Computed interface effects of residue swaps in a 77-residue minibinder against a DUF1795 domain-containing protein

The target was a DUF1795 domain-containing protein from Methanobacteriaceae; the sequence shown may be one domain of it. All structures and outcomes here were computed, not measured: each reported effect rests on how a structure prediction model scored the interface.

Target sequence: MAPQHYDENGISFNYPANWKTGVITDLPGAVVGISESGNVDVKIFKKQMPADSNLETVYNDSLTNQTIELDEYGYQQISSKTITVDGVRTYENIYQTGKNSTQTRQKIRQVWLEKNGYIYTIICTVIPPEDFPEKNMAFDEIINSFHVS

Starting binder sequence: MSEEEKKEELKRLIQEAFAEIVEENPSLKNFFPVIAVDKVADYILNGGKLTPEEAINDLVKDEEVLEKLLEKVKEKQ

Predicted starting complex, target first:
């Protein structure tokens, strides 16, 4: 089936035919969320670039904060690198959480990009982490088609 | 107060609790599913039982984080 197309709130992207858009507008900075299920989704956040800062600094600070904030949930960094999205250099972090029997094992792919003075964060989640190779194809479709108007 | 009005009030409390959790630990926003507020409200109104169509991850993607959320909502009631 043909992919679906989102074009609202100053952003656009393509996403899988069987995924649904949902409402996460009540969280600070939330733009839109799309999901296959409670186990597989993508959330997009937007915030203004802090004065006297840049994307690299914001990204590195975010990595440091994630390590501290998610330590009790068993945070394990898998990769941190740059990729190109919407014609610009972006930062990508992939990590996994969940170490105790009461904690959900999940794998998260995050991309930070800057456009027009705003930071956009694309947060892709899969449960369990073993499904990541299969579901990552959908994340690639969304990320590789992401555009800021 | 109608049942619809009760659910909307509960959803407001759940939203406040989400915001408090994220304020205390910003990385936990990654653990919230796309449509968690409506589903958590239904879960609470159903006496803490999932419907046959629901999984825990439809509410919050971590059982410990869900417990935090529910405790905060209870404190507001």
């Amino acid at each position: 089936m043909a992919p679906q197309h989102y074009d609202e709130n100053g952003i656009s992207f393509n996403y899988p035919a069987n995924w649904k858009t949902g409402v996460i507008t009540d969280l600070p900075g939330a733009v839109v969320g799309i999901s296959e299920s409670g186990n597989v989704d993508v959330k997009i956040f937007k915030k203004q670039m802090p004065a006297d800062s840049n994307l690299e600094t914001v990204y590195n600070d975010s990595l440091t904060n994630q390590t501290i904030e998610l330590d009790e949930y068993g945070y394990q960094q898998i990769s941190s690198k740059t990729i190109t999205v919407d014609g610009v250099r972006t930062y990508e972090n992939i990590y996994q959480t969940g170490k105790n029997s009461t904690q959900t094992r999940q794998k998260i792919r995050q991309v930070w990009l800057e456009k027009n003075g705003y930071i956009y964060t694309i947060i892709c989640t899969v449960i369990p982490p073993e499904d990541f190779p299969e579901k990552n194809m959908a994340f690639d479709e969304i990320i590789n088609s992401f555009h800021v108007s | 107060m109608s049942e619809e009005e009760k659910k909307e009030e509960l959803k407001r409390l759940i939203q406040e609790a989400f915001a408090e959790i994220v304020e205390e630990n910003p990385s936990l926003k990654n653990f919230f599913p796309v449509i968690a507020v409506d589903k958590v409200a239904d879960y609470i109104l159903n006496g803490g039982k999932l419907t046959p169509e629901e999984a825990i991850n439809d509410l919050v993607k971590d059982e410990e984080v869900l417990e935090k959320l529910l405790e905060k909502v209870k404190e507001k009631q």

The starting binder was modelled against a strand surface of the target and its neighboring loops. From binder helix 2, S27 hydrogen-bonded to target E69, L28 lay against target Y73, and F31 reached target L70, Y73, T97 and Q106. N30 hydrogen-bonded to target Y95. In binder loops, F32 touched target L27, V34 sat by target G22, G33 and D41, and K61 formed a salt bridge with target D41. This design was the first template; each trial below was compared with the template of the moment.

Trial 1 combined four swaps: L to V at position 28, F to D at 32, V to L at 34 and E to T at 64. The variant was predicted to bind far more weakly, and the template stayed. L28, F32 and V34 had made nonpolar contacts, while E64 hydrogen-bonded to target T102. The variant had no reliable placement, so its new contacts cannot be read. A charged aspartate probably suits the greasy spot beside target L27 poorly.

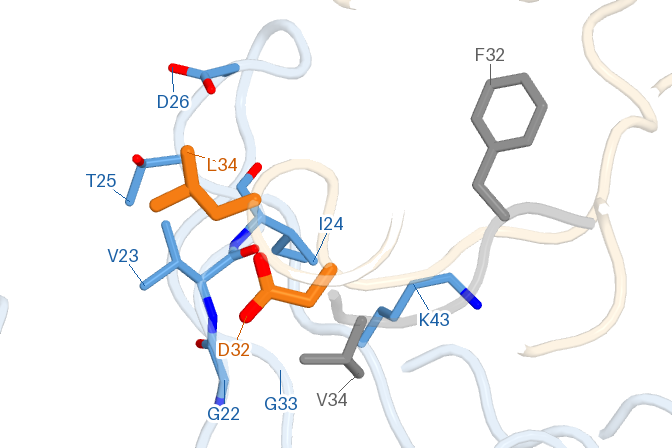
Close-up of V to L at position 34 and F to D at position 32, old side chains gray, new ones orange and target residues blue, including V23, D26, G33 and K43, with the variant laid onto the earlier design's pose. In every panel, a dashed line is a polar contact in that particular model; a bond that most other predictions lack is treated as absent in the text.

Trial 2 brought L to F at position 28, K to E at 29, N to D at 30 and K to M at 61. Binding was predicted to be far weaker, so the template was kept. F28 still met target Y73 and added L70, E29 gained a salt bridge with target K47, and D30 kept its bond to target Y95 and added one to Q110. M61, however, kept only a faint contact with target T104. Methionine has no charge to pair with target D41, which may have contributed.

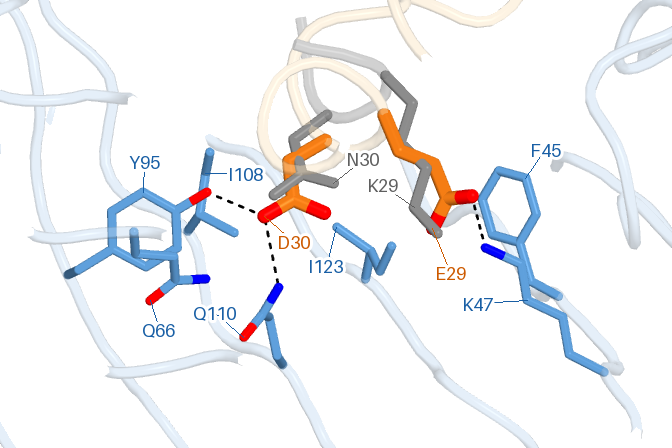
Close-up of N to D at position 30 and K to E at position 29, with target residues including F45, K47, Y95 and Q110.

Trial 3 paired F to K at position 32 with N to S at 57, both in binder loops. The pair was predicted to bind far more weakly and was dropped. F32 had rested on target L27, and N57 had hydrogen-bonded to target N39 and touched I127. No dependable pose emerged for the variant. Lysine's charge is likely a poor match for L27, though the effect of N57S was not separated.

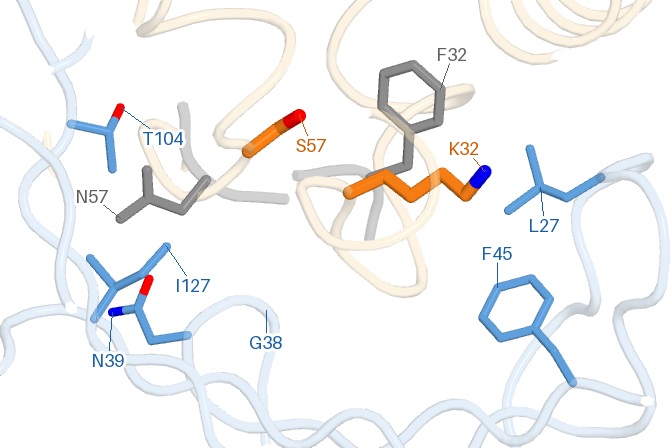
Close-up of F to K at position 32 and N to S at position 57, with target residues including L27, N39 and I127.

Trial 4 made four swaps: N to Q at position 30, K to E at 61, D to N at 62 and E to Y at 63. Predicted binding was again far weaker, and the template did not change. Q30 kept its bond to target Y95 but lost contact with I123. E61 lost the salt bridge with target D41 and kept only I127, while N62 and Y63 made marginal contacts. Two negative side chains, E61 and target D41, would be expected to repel.

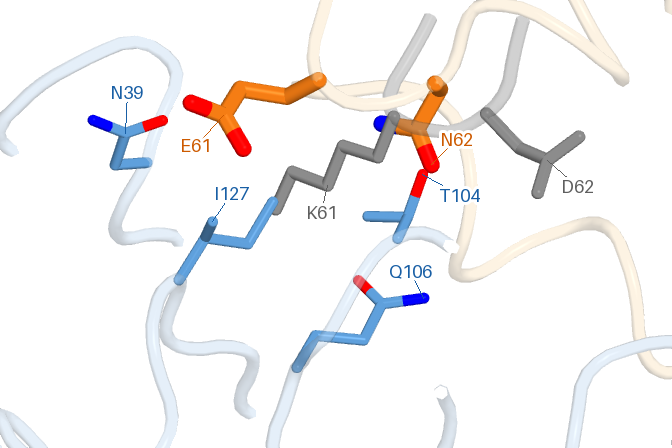
Close-up of K to E at position 61 and D to N at position 62, with target residues N39, T104, Q106 and I127 and the old binder laid onto the new pose.

Trial 5 took Q to E at position 15, K to E at 29, I to A at 35 and K to R at 61. This variant was predicted to bind more tightly and became the template. E15, in helix 1, now lay against target P28. E29 kept target F45 and gained a salt bridge with K47, while R61 kept its salt bridge with target D41 and hydrogen-bonded to the backbone of G38. A35 made only slight contact, as I35 had. Opposite charges at 29 and 61 plausibly helped, but the four swaps were not separated.

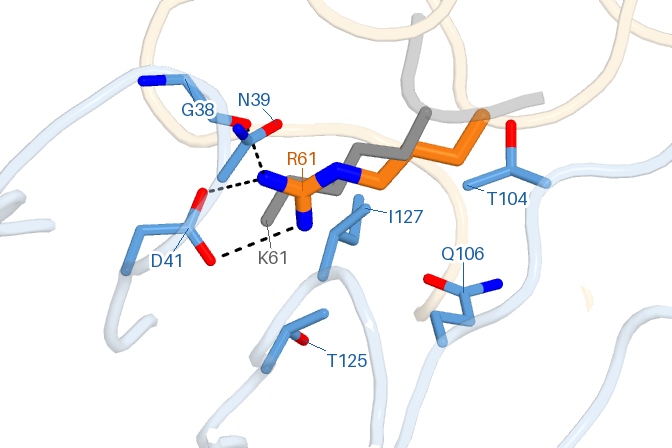
Close-up of K to R at position 61, with target residues including G38, D41, T125 and I127.

Trial 6 changed E to A at position 15, E to D at 29, D to Y at 38 and V to S at 65. The set was predicted to bind far more weakly and was not carried forward. In the template, E15 touched target P28, E29 paired with target K47, the backbone of D38 hydrogen-bonded to target D26, and V65 lay on target Y73. The variant's placement was too uncertain to compare. Small, polar serine probably offers Y73 less than valine does.

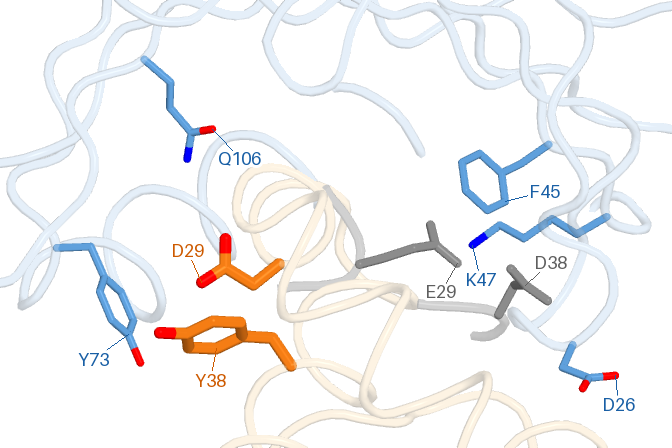
Close-up of E to D at position 29 and D to Y at position 38, with target residues including D26, F45, K47 and Y73.

Trial 7 swapped two neighbors in helix 2, E to I at position 29 and N to Y at 30. The double swap was predicted to bind more weakly, leaving the template in place. I29 touched target L27 and F45 but gave up the salt bridge with K47. Y30 stayed against target Q110 and I123 without N30's hydrogen bonds to Y95 and Q110. Added nonpolar surface apparently did not repay those polar losses.

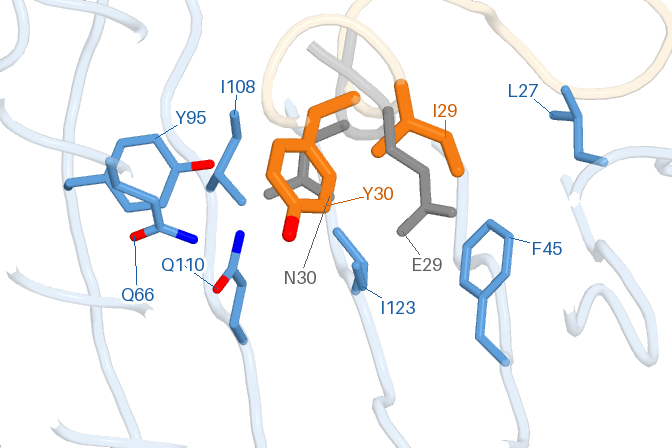
Close-up of N to Y at position 30 and E to I at position 29, with target residues including F45, Y95, Q110 and I123.

Trial 8 joined P to W at position 26 with F to I at 31, both in helix 2. It was predicted to bind far more weakly, and the template held. W26 found target P28, where P26 had only grazed E69. I31 kept target Y73 but lost L70 and T97. Isoleucine is smaller than phenylalanine and has no aromatic ring, a likely handicap here.

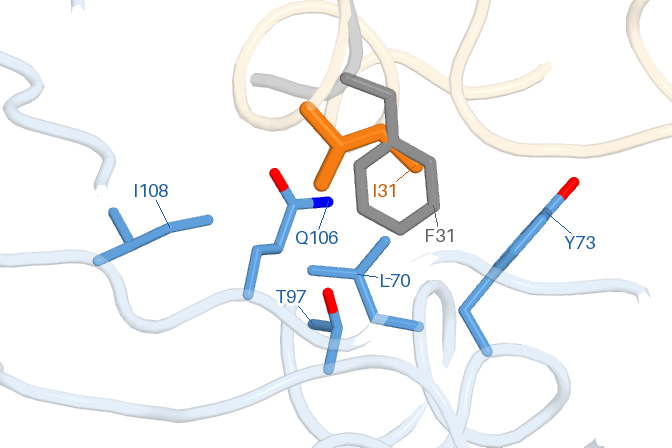
Close-up of F to I at position 31, with target residues including L70, Y73 and T97.

Trial 9 tested E to A at position 29 together with V to I at 34. Weaker binding was predicted, and the template stayed. A29 lost the salt bridge with target K47 and only grazed L27, K43 and F45. I34 touched more target residues than V34 had, including S35 and K43, but its backbone hydrogen bond to D41 was gone. The missing charge at 29 may explain part of the loss.

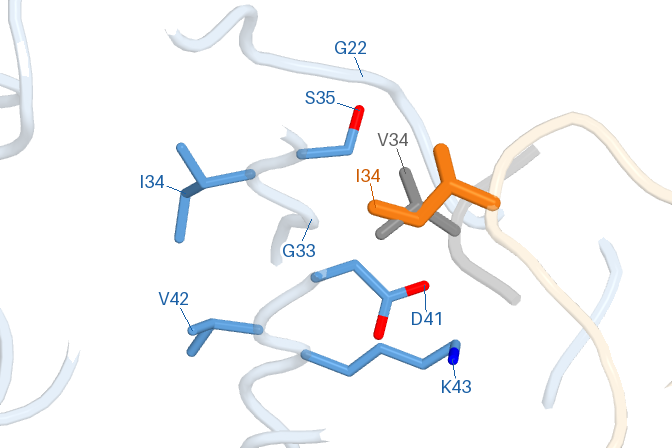
Close-up of V to I at position 34, with target residues including G33, I34, S35 and D41.

Trial 10 swapped F to Y at position 32 and V to F at 37. The variant was predicted to bind far more weakly and was set aside. Y32 kept both target L27 and the backbone hydrogen bond to K43. F37, in helix 3, still touched target D26 and L27 but lost its backbone hydrogen bond to D26. The bulkier phenylalanine may have disturbed that bond.

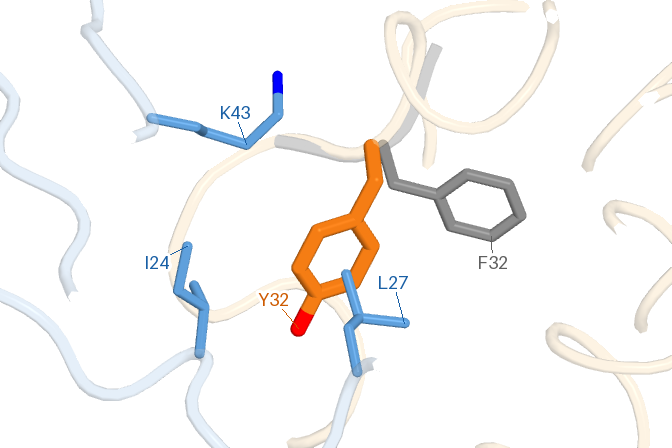
Close-up of F to Y at position 32, with target residues I24, L27 and K43.

Trial 11 placed P to K at position 33 and A to V at 35 in the same binder loop. Predicted binding was far weaker, and the template was retained. K33 made slight contact with target G38 and D41, while V35 lost even the faint touch A35 had on D26. The binder also moved on the target, and R61 lost its hydrogen bond to the backbone of G38. These contacts only partly explain so large a drop.

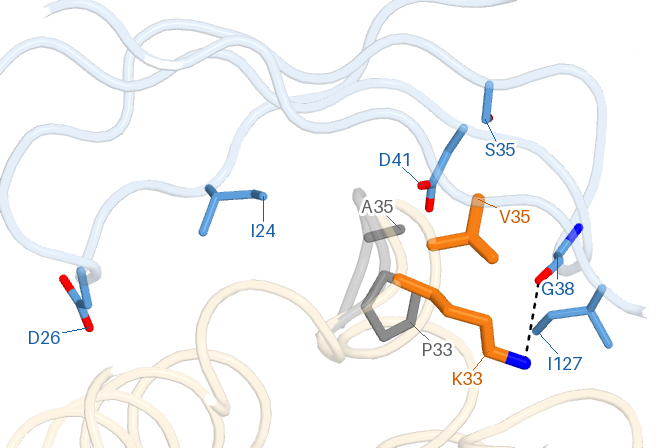
Close-up of P to K at position 33 and A to V at position 35, with target residues including D26, S35, G38 and D41.

Trial 12 exchanged E for D at position 15 and E for P at 29. The pair was predicted to bind far more weakly, so the template remained. E15 had met target P28, and E29 had touched target F45 and bridged to K47. The model could not place the variant with confidence. Proline is uncharged and cannot pair with K47, a probable cost.

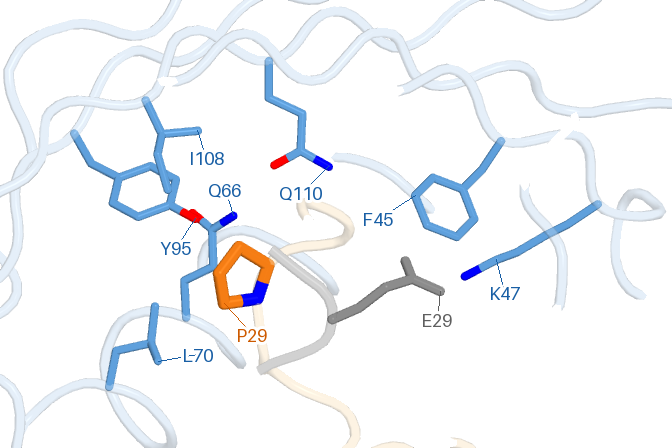
Close-up of E to P at position 29, with target residues including F45, K47 and Q110 and the variant laid onto the earlier design's pose.

Trial 13 combined E to Y at position 15, L to V at 28, F to Y at 31 and R to K at 61. It was predicted to bind far more weakly and was not kept. The template's L28 and F31 both lay against target Y73, and R61 held target D41 and the backbone of G38. With no trustworthy pose for the variant, the contacts cannot show which swap mattered.

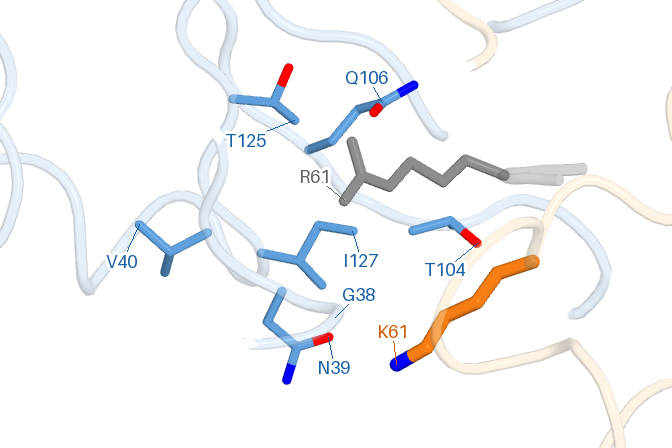
Close-up of R to K at position 61, with target residues including G38, T104, T125 and I127 and the variant laid onto the earlier design's pose.

Trial 14 changed two loop residues, E to V at position 54 and A to S at 55. The variant was predicted to bind more tightly and became the new template. Neither position touched the target before or after. Elsewhere, V34 gained target S35 and D58 gained a hydrogen bond to the backbone of G38, while N57 lost T104. These shifts do not clearly explain the gain.

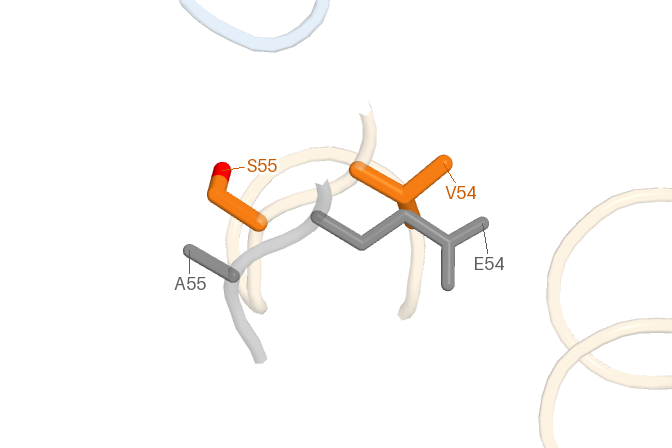
Close-up of E to V at position 54 and A to S at position 55, with no target residue close enough to be drawn.

Trial 15 returned to F to Y at position 32, now with V to I at 40. Predicted binding was essentially unchanged, and the template was kept. Y32 moved from target L27 to T25 but retained the backbone hydrogen bond to K43. Position 40, in helix 3, had no target contact either way. Tyrosine, still aromatic, seems an adequate stand-in for phenylalanine.

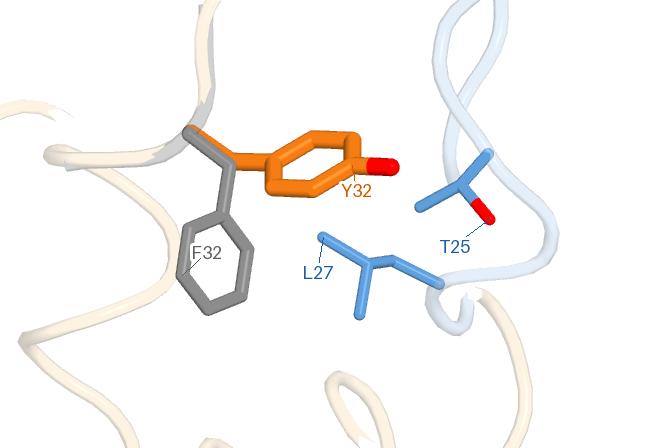
Close-up of F to Y at position 32 in trial 15, with target residues T25 and L27.

Trial 16 set the same F to Y swap at position 32 beside T to N at 51. The variant was predicted to bind about as tightly as the template, which stayed. Here Y32 kept both target L27 and the backbone hydrogen bond to K43, and position 51 remained clear of the target. The unchanged contacts fit the unchanged prediction.

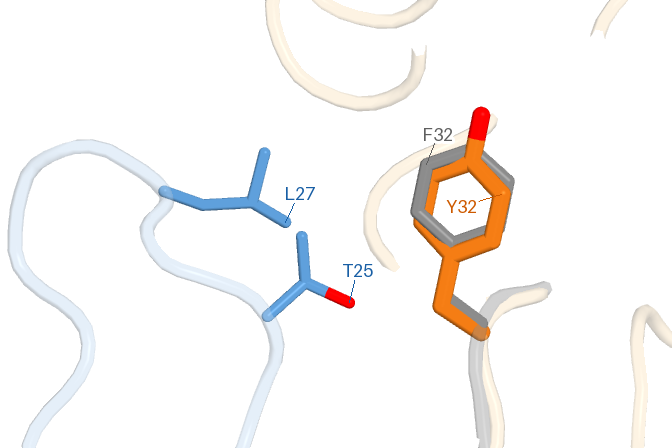
Close-up of F to Y at position 32 in trial 16, with target residues T25 and L27.

Trial 17 coupled E to A at position 29 with N to Y at 57. It was predicted to bind more weakly and was discarded. A29 again lost the salt bridge with target K47. Y57 touched target T104 and I127 but lost N57's hydrogen bond to N39, and N30 lost its bonds to K43 and Q110. Fewer polar contacts probably weakened the interface.

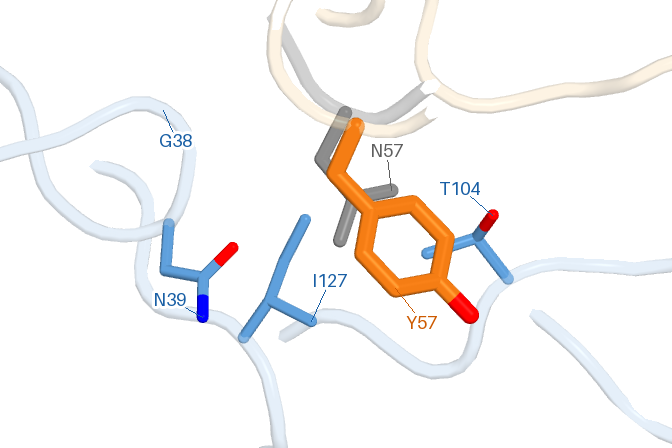
Close-up of N to Y at position 57, with target residues G38, N39, T104 and I127.

Trial 18 swapped F to Y at position 18 in helix 1 and I to L at 56 in a loop. The pair was predicted to bind more tightly and was carried forward. Y18 moved from target T25 to L27 and P28, while L56 gained a slight touch on T104. Some contacts of E15, V22 and V34 were lost. Tyrosine's aromatic ring may suit L27 and P28, but the two swaps were not separated.

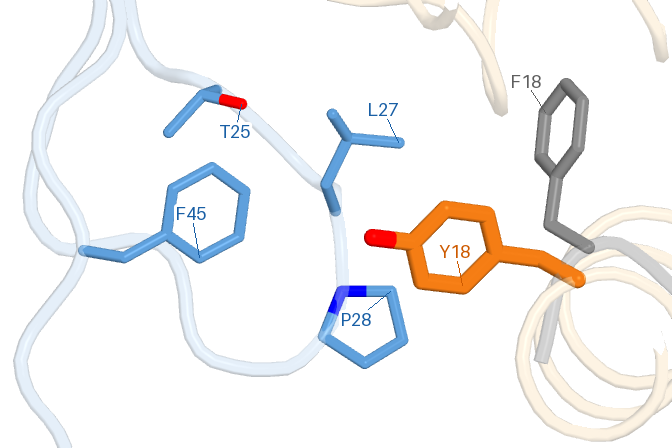
Close-up of F to Y at position 18, with target residues T25, L27, P28 and F45.

The variant from trial 18 was the overall best, predicted to bind far more tightly than the starting design.

Final binder sequence: MSEEEKKEELKRLIEEAYAEIVEENPSLENFFPVAAVDKVADYILNGGKLTPEVSLNDLVRDEEVLEKLLEKVKEKQ

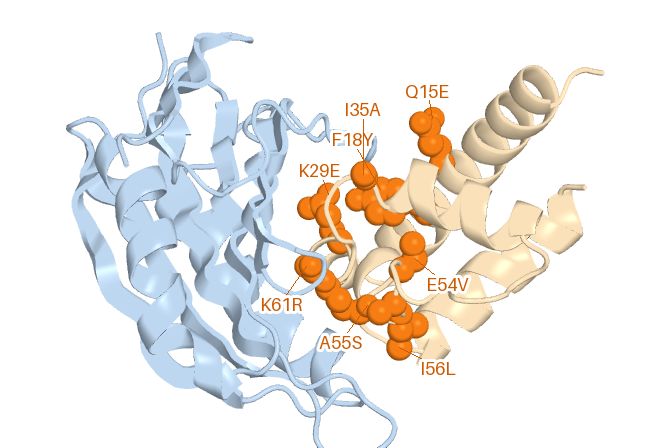
The whole final complex, target pale blue and binder pale orange, with the side chains that differ from the start shown as orange spheres.

For this target, the predictions favor a binder with charges matched at two points: a glutamate at position 29 facing target K47, and an arginine at 61 facing target D41. Every later replacement of E29 (D, I, A or P) came in a weaker set, as did M, E or K at 61. Between them, N30 appears best left as a polar asparagine near target Y95 and Q110, since D, Q and Y all appeared in losing sets.

The nonpolar side is carried by L28 and F31 against target Y73, with V65 nearby, and by an aromatic residue at 32 near target L27. Phenylalanine and tyrosine seemed interchangeable at 32, whereas sets with D or K there lost heavily. Tyrosine at 18 and glutamate at 15 appeared in improved sets, next to target P28. V34 and N57 also look worth keeping, though their replacements were always tested alongside other swaps.

What the predictions disfavor is charge beside target L27, loss of the charge pairs at 29 and 61, and extra bulk gained at the expense of hydrogen bonds. Most swaps were tested in groups, so these preferences remain tentative, and the gain from positions 54 and 55, away from the target, remains unexplained.